# Designing a minibinder for the ribonuclease P protein component

A binder at this site has to cover exposed hydrophobic side chains while accommodating the lysines and arginines around them, so oily and polar groups must sit close together on a small scaffold. The target was the ribonuclease P protein component from Pseudomonadota, and the binder had 63 residues. Nothing here was measured: all structures were predicted, and every outcome was inferred from them.

Target sequence: MPVWHPEIMAGGACFPRRARLTGRNAFADVFAQPIKSSDRQFTVLARANLLGYPRLGLAISRKVAKSAVARNRIKRVVRESFRYHQLEIGGLDCVVMGRAGLAEQDSAVLFTALQRHWRKLAGSCVPS

Starting binder: NEEEERRARVRRIVKTMLSILKEYADMFTPKEYASFKRELKQAGSPDEAMRVFMKYMAGDYDQ

Modelled complex:
């Protein structure tokens, strides 16, 4: 099962296709010179883009959440948090990776953790 | 110089991926960790590095 796919990441109508980070080259650009924010739940990488809107890529391994139901819940929480904070995130390409034990956390805890990540990453891209 | 810049970019990508591998080491058996690390170090392009990273970080690669 592919880890992220535009159809899988769409989660319905509230996550537009343009907000999906697609293709290995777009992901690679984030890895080439990222800003990083990590905690016990997530590692989030970000890099400024020239699009004027944010894009999101997900990497939720079976090692992080064994059941498809658990992985889908985590992906939904990340997408909802991303959408809710999209103006604050701004023109950043973001890659979100889950850490071990993530599936055992309440959705509210995950949402709060992601909010801290978005704020940190957005603050790190302050214009001079 | 152009080739040096291309190789430097691949090294930066791989360095980031190796740093993440260290953070996530407890998710991998010793064999998986060694394989992941070896394959990342062998990547000669951004596309190759990304394919390796997704193989280990985004999917089931041992089943």
């Amino acid at each position: 099962m592919p880890v992220w796919h535009p159809e899988i990441m769409a989660g319905g109508a509230c996550f537009p296709r343009r907000a999906r980070l697609t293709g290995r080259n777009a992901f690679a650009d984030v890895f080439a010179q990222p800003i990083k924010s990590s905690d016990r739940q997530f590692t989030v990488l970000a890099r400024a883009n020239l699009l004027g809107y944010p894009r999101l890529g997900l990497a939720i391994s079976r090692k992080v959440a064994k059941s498809a139901v658990a992985r889908n819940r985590i992906k939904r929480v990340v997408r909802e948090s991303f959408r809710y904070h999209q103006l604050e995130i701004g023109g950043l390409d973001c890659v979100v990776m889950g850490r071990a034990g993530l599936a055992e956390q309440d959705s509210a805890v995950l949402f709060t953790a992601l909010q801290r990540h978005w704020r940190k990453l957005a603050g790190s891209c302050v214009p001079s | 110089n152009e080739e040096e810049e291309r190789r430097a970019r691949v090294r930066r990508i791989v360095k980031t991926m190796l740093s993440i591998l260290k953070e996530y080491a407890d998710m991998f058996t010793p064999k998986e960790y060694a394989s992941f690390k070896r394959e990342l170090k062998q990547a000669g392009s951004p596309d190759e590095a990304m394919r390796v990273f997704m193989k280990y970080m985004a999917g089931d690669y041992d089943q």

The binder's first helix lay across target F31 and M97, its second reached target K63, and its third faced target R24 and F27. A script chose the changes, and each candidate was compared with the reference, the best design up to that point. Changes were carried forward only where stated, and "position" always refers to the binder.

## The first helix and the tail

The first candidate changed M to Q at position 27 and D to P at 60. The methionine had rested on target K63 and V64, while the aspartate had no steady partner. The pair ranked about level with the starting design. Glutamine kept a backbone hydrogen bond to target K63 and added one to A100, perhaps offsetting the lost packing.

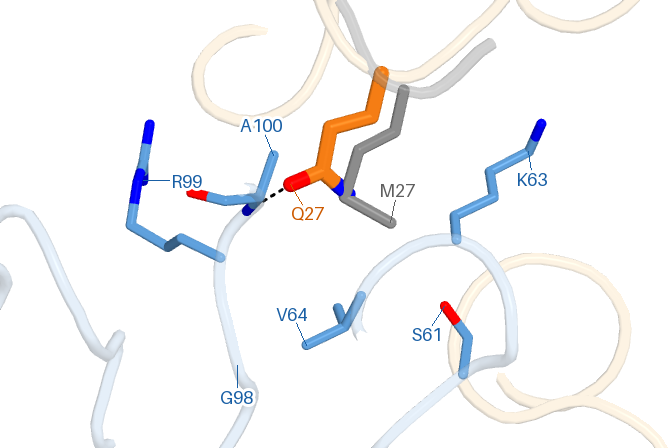
M to Q at position 27 near target K63, V64 and A100, with the old side chain gray, the new one orange and target residues blue. Only one of the repeated predictions is pictured each time, with dashes for its possible hydrogen bonds; the text follows the consensus of the predictions, so the two can differ.

Next came R to K at position 9, which formed a salt bridge with target D29, and G to D at 59, which grazed target S61. This candidate scored above the reference and replaced it, carrying both changes forward. Lysine kept the bridge, and aspartate packed on target R62 and paired with R71. Adding an acid beside basic residues plausibly helped, though neither change was tested alone.

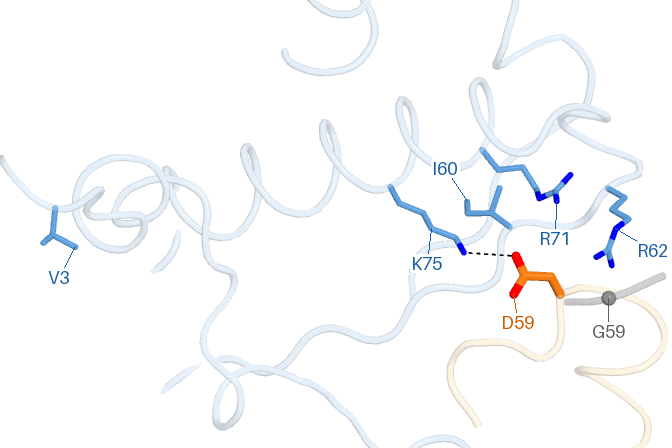
G to D at position 59, with target R62, R71 and K75.

The following candidate combined I to M at position 20, E to D at 32, R to K at 51 and D to L at 59. The old residues had touched, respectively, target F31, L45 and M97; K63; R24; and R62 and R71. The ranking hardly moved. The salt bridges to target K63 and R71 vanished, but leucine packed on target A59 and S61, and methionine still reached M97. Neither bridge appeared indispensable.

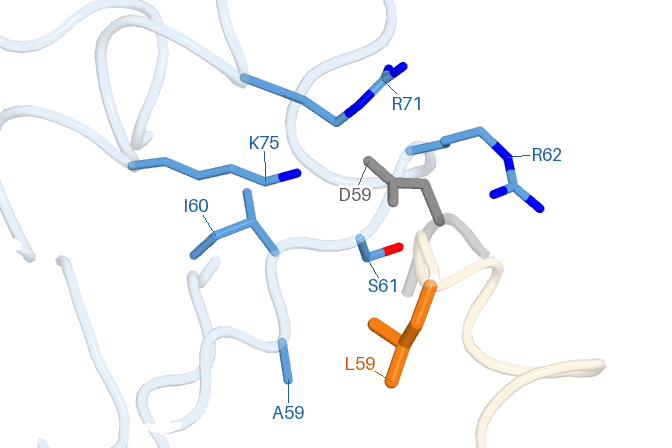
D to L at position 59, with target A59, S61, R62 and R71.

E to D at position 23 came with M to E at 50, Y to H at 61 and D to Y at 62. The glutamate had bridged target K36 and R99, the methionine had covered target R24, F27, A28 and F31, and the tail residues had touched little. The score was essentially unchanged. The shorter acid kept target K36, and binder D26 took over the bridge to R99, possibly compensating. Binder E50 touched only target F27.

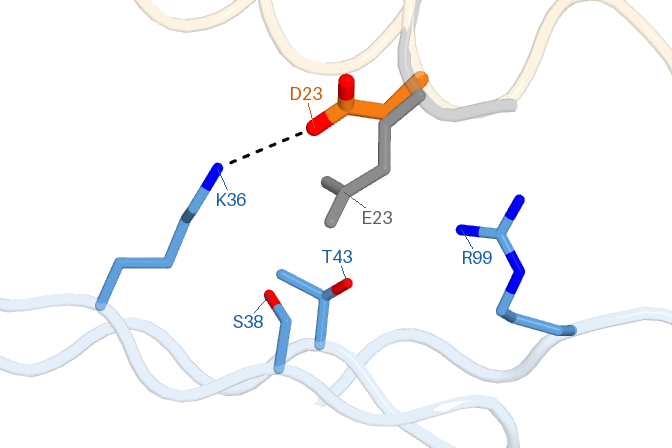
E to D at position 23, with target K36, T43 and R99.

## Around target F31 and the neighboring strands

One candidate changed K to R at position 9, I to E at 13, I to V at 20 and A to I at 58. The lysine had paired with target D29, both isoleucines had packed on target F31, and the alanine had touched target A59. It ranked far lower than the reference. Positions 9 and 58 kept their partners, but binder E13 and V20 both left target F31. Uncovering that ring and placing a charge nearby was the likeliest cause.

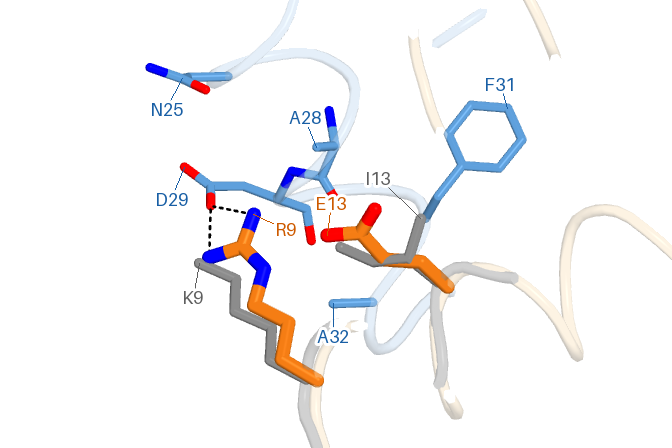
I to E at position 13 and K to R at 9, with target D29, F31 and A32.

Another made I to L at position 13, P to W at 46, M to F at 50 and A to N at 58. Positions 13 and 50 had shared target A28 and F31, the proline had brushed target N25 and A28, and the alanine had met target A59. These changes were predicted to impair binding severely. Tryptophan gained target R24, F27 and A28, yet binder F50 kept only F27 and binder I20 slipped off F31. The new rings may have crowded the hydrophobic patch.

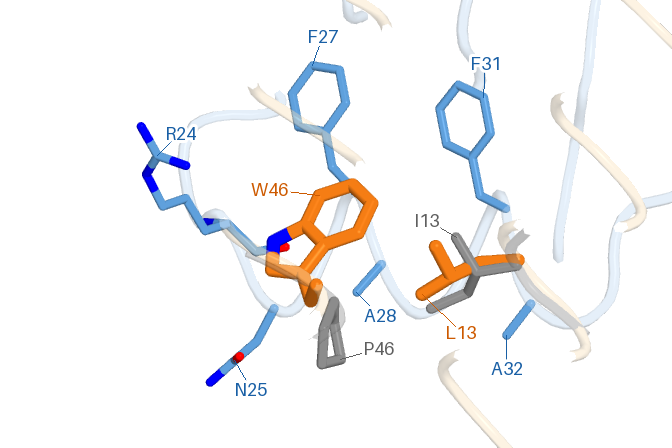
I to L at position 13 and P to W at 46, with target R24, F27, A28 and F31.

I to L at position 20, which packed on target F31, L45 and M97, was paired with D to S at 26, which had no lasting contact. The result scored on a par with the reference. Leucine still spanned target F31 and M97, suggesting that a similarly sized aliphatic group could do the same job.

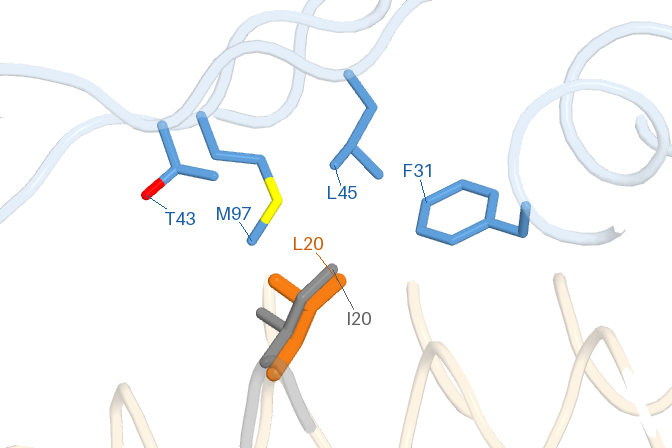
I to L at position 20, with target F31, L45 and M97.

Then came R to D at position 12, E to R at 23, A to E at 58 and Y to Q at 61. The arginine had hydrogen-bonded to the backbone of target A32, the glutamate had paired with target K36 and R99, the alanine had touched target A59, and the tyrosine was free. This candidate was markedly inferior by the score. Its placement on the target was too uncertain to read contacts from. Repulsion between binder R23 and the glutamate's basic partners was plausible but unproven.

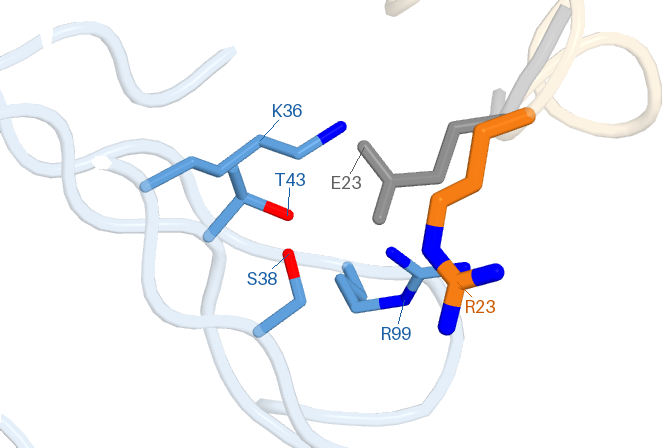
E to R at position 23, laid onto the reference's pose, with target K36 and R99.

The next set was R to Y at position 12, I to V at 20, Y to Q at 24 and D to E at 47. These had engaged, in order, target A32; F31, L45 and M97; T43 and M97 through R99; and R24. It scored below the reference. Glutamine barely reached the strands where tyrosine had packed and hydrogen-bonded, valine again lost target F31, and binder E47 left target R24. Thinner packing probably contributed.

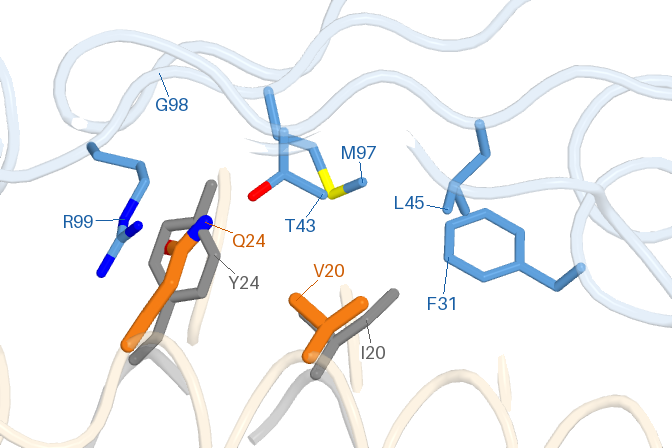
Y to Q at position 24 and I to V at 20, with target F31, T43, M97 and R99.

## Target F27 and the basic rim

F to I at position 28, D to W at 47, M to Y at 54 and D to E at 62 were tried together. The first three had contacted target K63, R24, and F27 with A59, respectively; the last had skimmed target F27 and L58. The combination ranked lower. Isoleucine kept target K63, but tryptophan could not form the salt bridge to R24 and tyrosine scarcely touched F27. Either loss might have mattered.

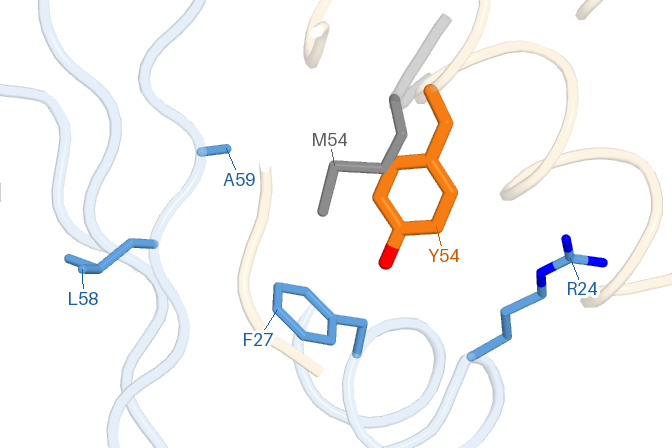
M to Y at position 54, with target R24, F27 and A59.

A further candidate changed I to D at position 20, E to Y at 32, M to F at 54 and D to W at 59. The old residues had met target F31, L45 and M97; K63; F27 and A59; and R62 and R71. Predicted binding was impaired. Aspartate paired with target K36 instead of covering the hydrophobic patch, and tryptophan's new packing on target A59, S61 and M97 apparently did not make up for it.

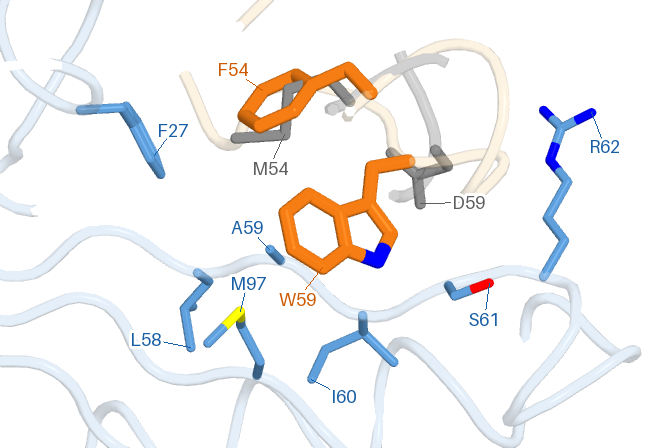
D to W at position 59 and M to F at 54, with target F27, A59, S61 and M97.

Y to H at position 24 accompanied D to S at 47, M to I at 50 and M to F at 57. The tyrosine had lain on the target's strands, the aspartate had bridged target R24, and the methionines had covered the target F27 patch and brushed target S61, respectively. This candidate ranked alongside the reference. Histidine kept a hydrogen bond to target T43, serine formed one to R24, and isoleucine retained the partners of binder M50, so the main roles seemed preserved.

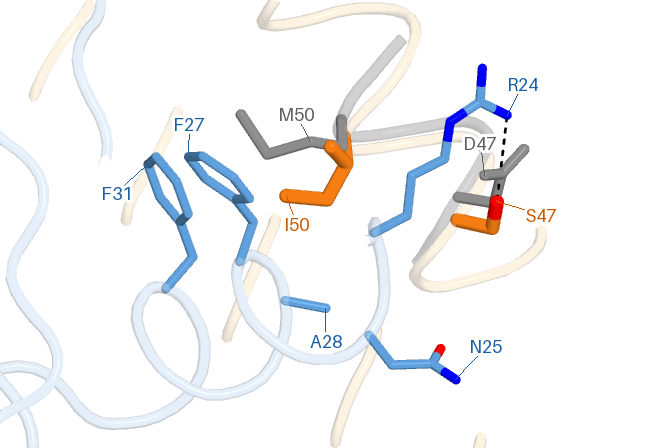
M to I at position 50 and D to S at 47, with target R24, F27, A28 and F31.

In the tail, A to G at position 58 and D to E at 59 altered residues touching target A59, and R62 and R71, respectively. Neither gain nor loss was evident in the score. Glycine made little contact, while glutamate still paired with target R71, suggesting that either acid could reach it.

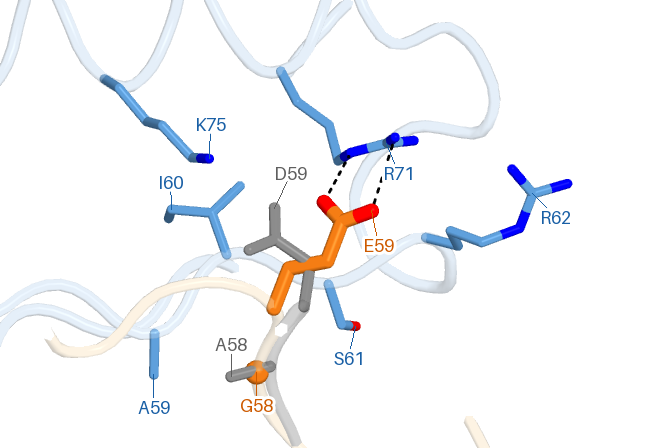
D to E at position 59 and A to G at 58, with target A59, R62 and R71.

## The flanks of the hydrophobic patch

I to Y at position 20 and M to I at 27 replaced residues packed on target F31, L45 and M97, and on K63, V64 and A100. The candidate scored far below the reference. Tyrosine traded target F31 for T43, binder Y24 lost its packing on T43, and isoleucine touched only K63. The larger ring may have disturbed its neighbor, although the branched residue at 27 could share the blame.

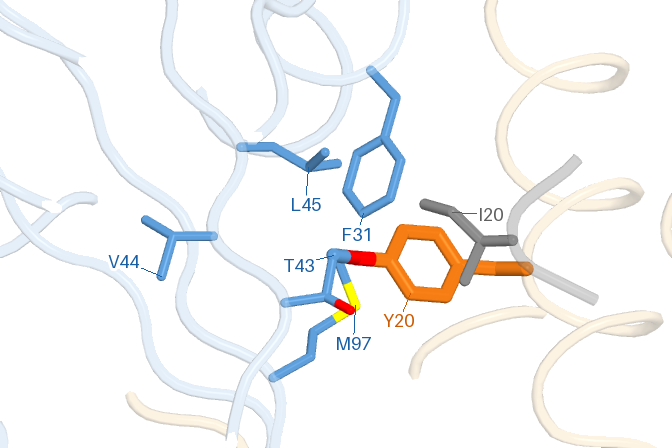
I to Y at position 20, with target F31, T43, L45 and M97.

P to T at position 46, barely touching target N25 and A28, came with M to R at 50, which covered target R24, F27, A28 and F31. The two designs were comparable by the score. Threonine packed on target N25, arginine hydrogen-bonded to the backbone of R24, and binder F53 picked up target F27, perhaps replacing some lost packing.

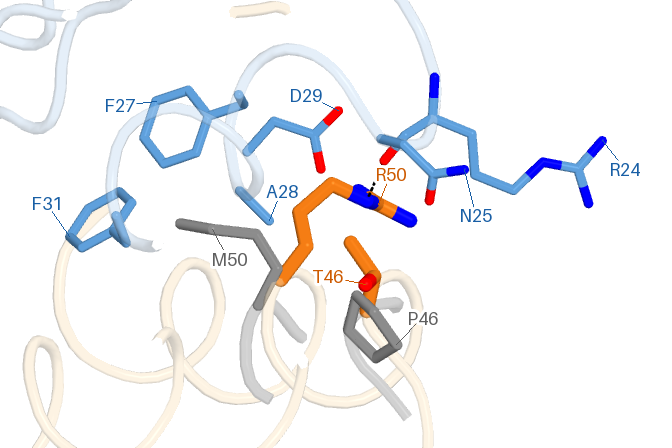
M to R at position 50 and P to T at 46, with target R24, N25 and F27.

Another set comprised Y to K at position 33, A to T at 49, M to F at 57 and D to P at 60. Only the methionine had any contact, a faint one around target S61. The candidate was superior by the score and became the reference, with all its changes retained. The new residues touched the target no more than the old, so their contacts did not explain the gain. An effect on the binder's own shape was possible.

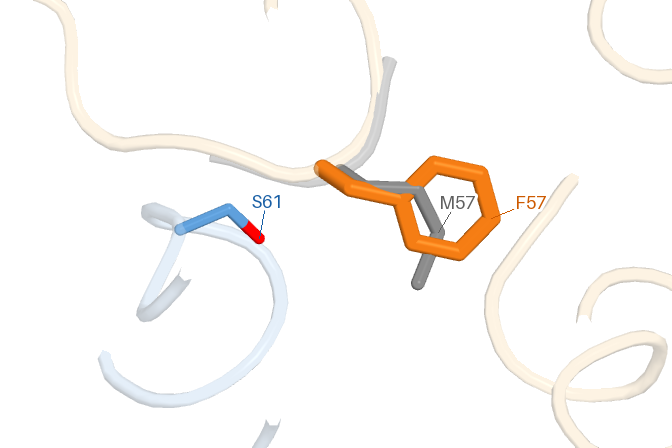
M to F at position 57, with target S61.

M to F at position 17, M to Y at 50, R to Y at 51 and D to Y at 59 followed. Both methionines had touched target F31, the arginine had rested on target R24, and the aspartate now bridged target R71 and K75. The set ranked below the new reference. Binder F17 held target F31, but binder Y50 and I20 lost it, and the bridges from position 59 disappeared. Aromatic crowding was a possible cause.

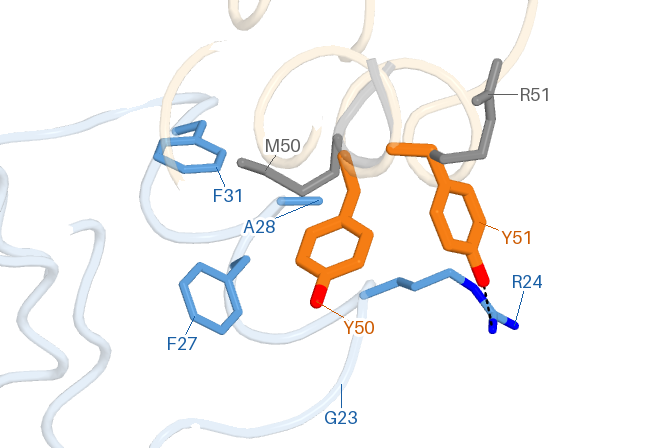
M to Y at position 50 and R to Y at 51, with target R24, F27 and F31.

E to Q at position 32, which paired with target K63, was combined with M to F at 50, which spanned target R24, F27, A28 and F31. This was predicted to impair binding. Glutamine barely touched K63, and phenylalanine kept only R24 and F27. Earlier candidates had tolerated losing that bridge or that packing, so the ring's rigid bulk was the likelier culprit.

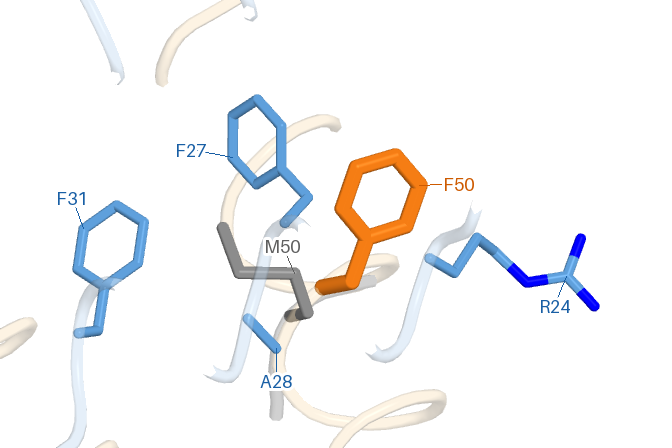
M to F at position 50, with target R24, F27, A28 and F31.

## What the target favors

The best design ranked higher than the start and had a confidently predicted interface. It carried K9, K33, T49, F57, D59 and P60.

Final binder: NEEEERRAKVRRIVKTMLSILKEYADMFTPKEKASFKRELKQAGSPDETMRVFMKYFADPYDQ

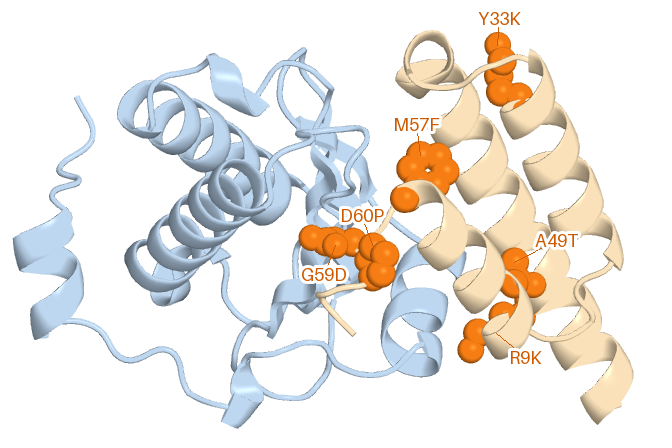
The final complex, with the target pale blue, the binder pale orange and the side chains that differ from the start as orange spheres.

The predictions favored hydrophobic cover over target F31 and M97, supplied by binder I13, M17, I20, M50 and F53. Position 20 suited isoleucine, leucine or methionine, whereas valine, aspartate and tyrosine appeared only in lower-ranking candidates. Position 50 accepted varied side chains, but every candidate with an aromatic ring there ranked lower. At position 24, a ring able to hydrogen-bond to target T43 was preferred.

Around this core, the predictions favored complementary charge: a base at position 9 for target D29, and acids at 23 for target K36 and R99, at 47 for target R24, and at 59 for target R71 and K75. Individual bridges could be spared. Because changes came in groups, the cautions remain inferences: avoid charge at positions 13 and 20, a base at 23, and bulky rings that crowd the hydrophobic patch.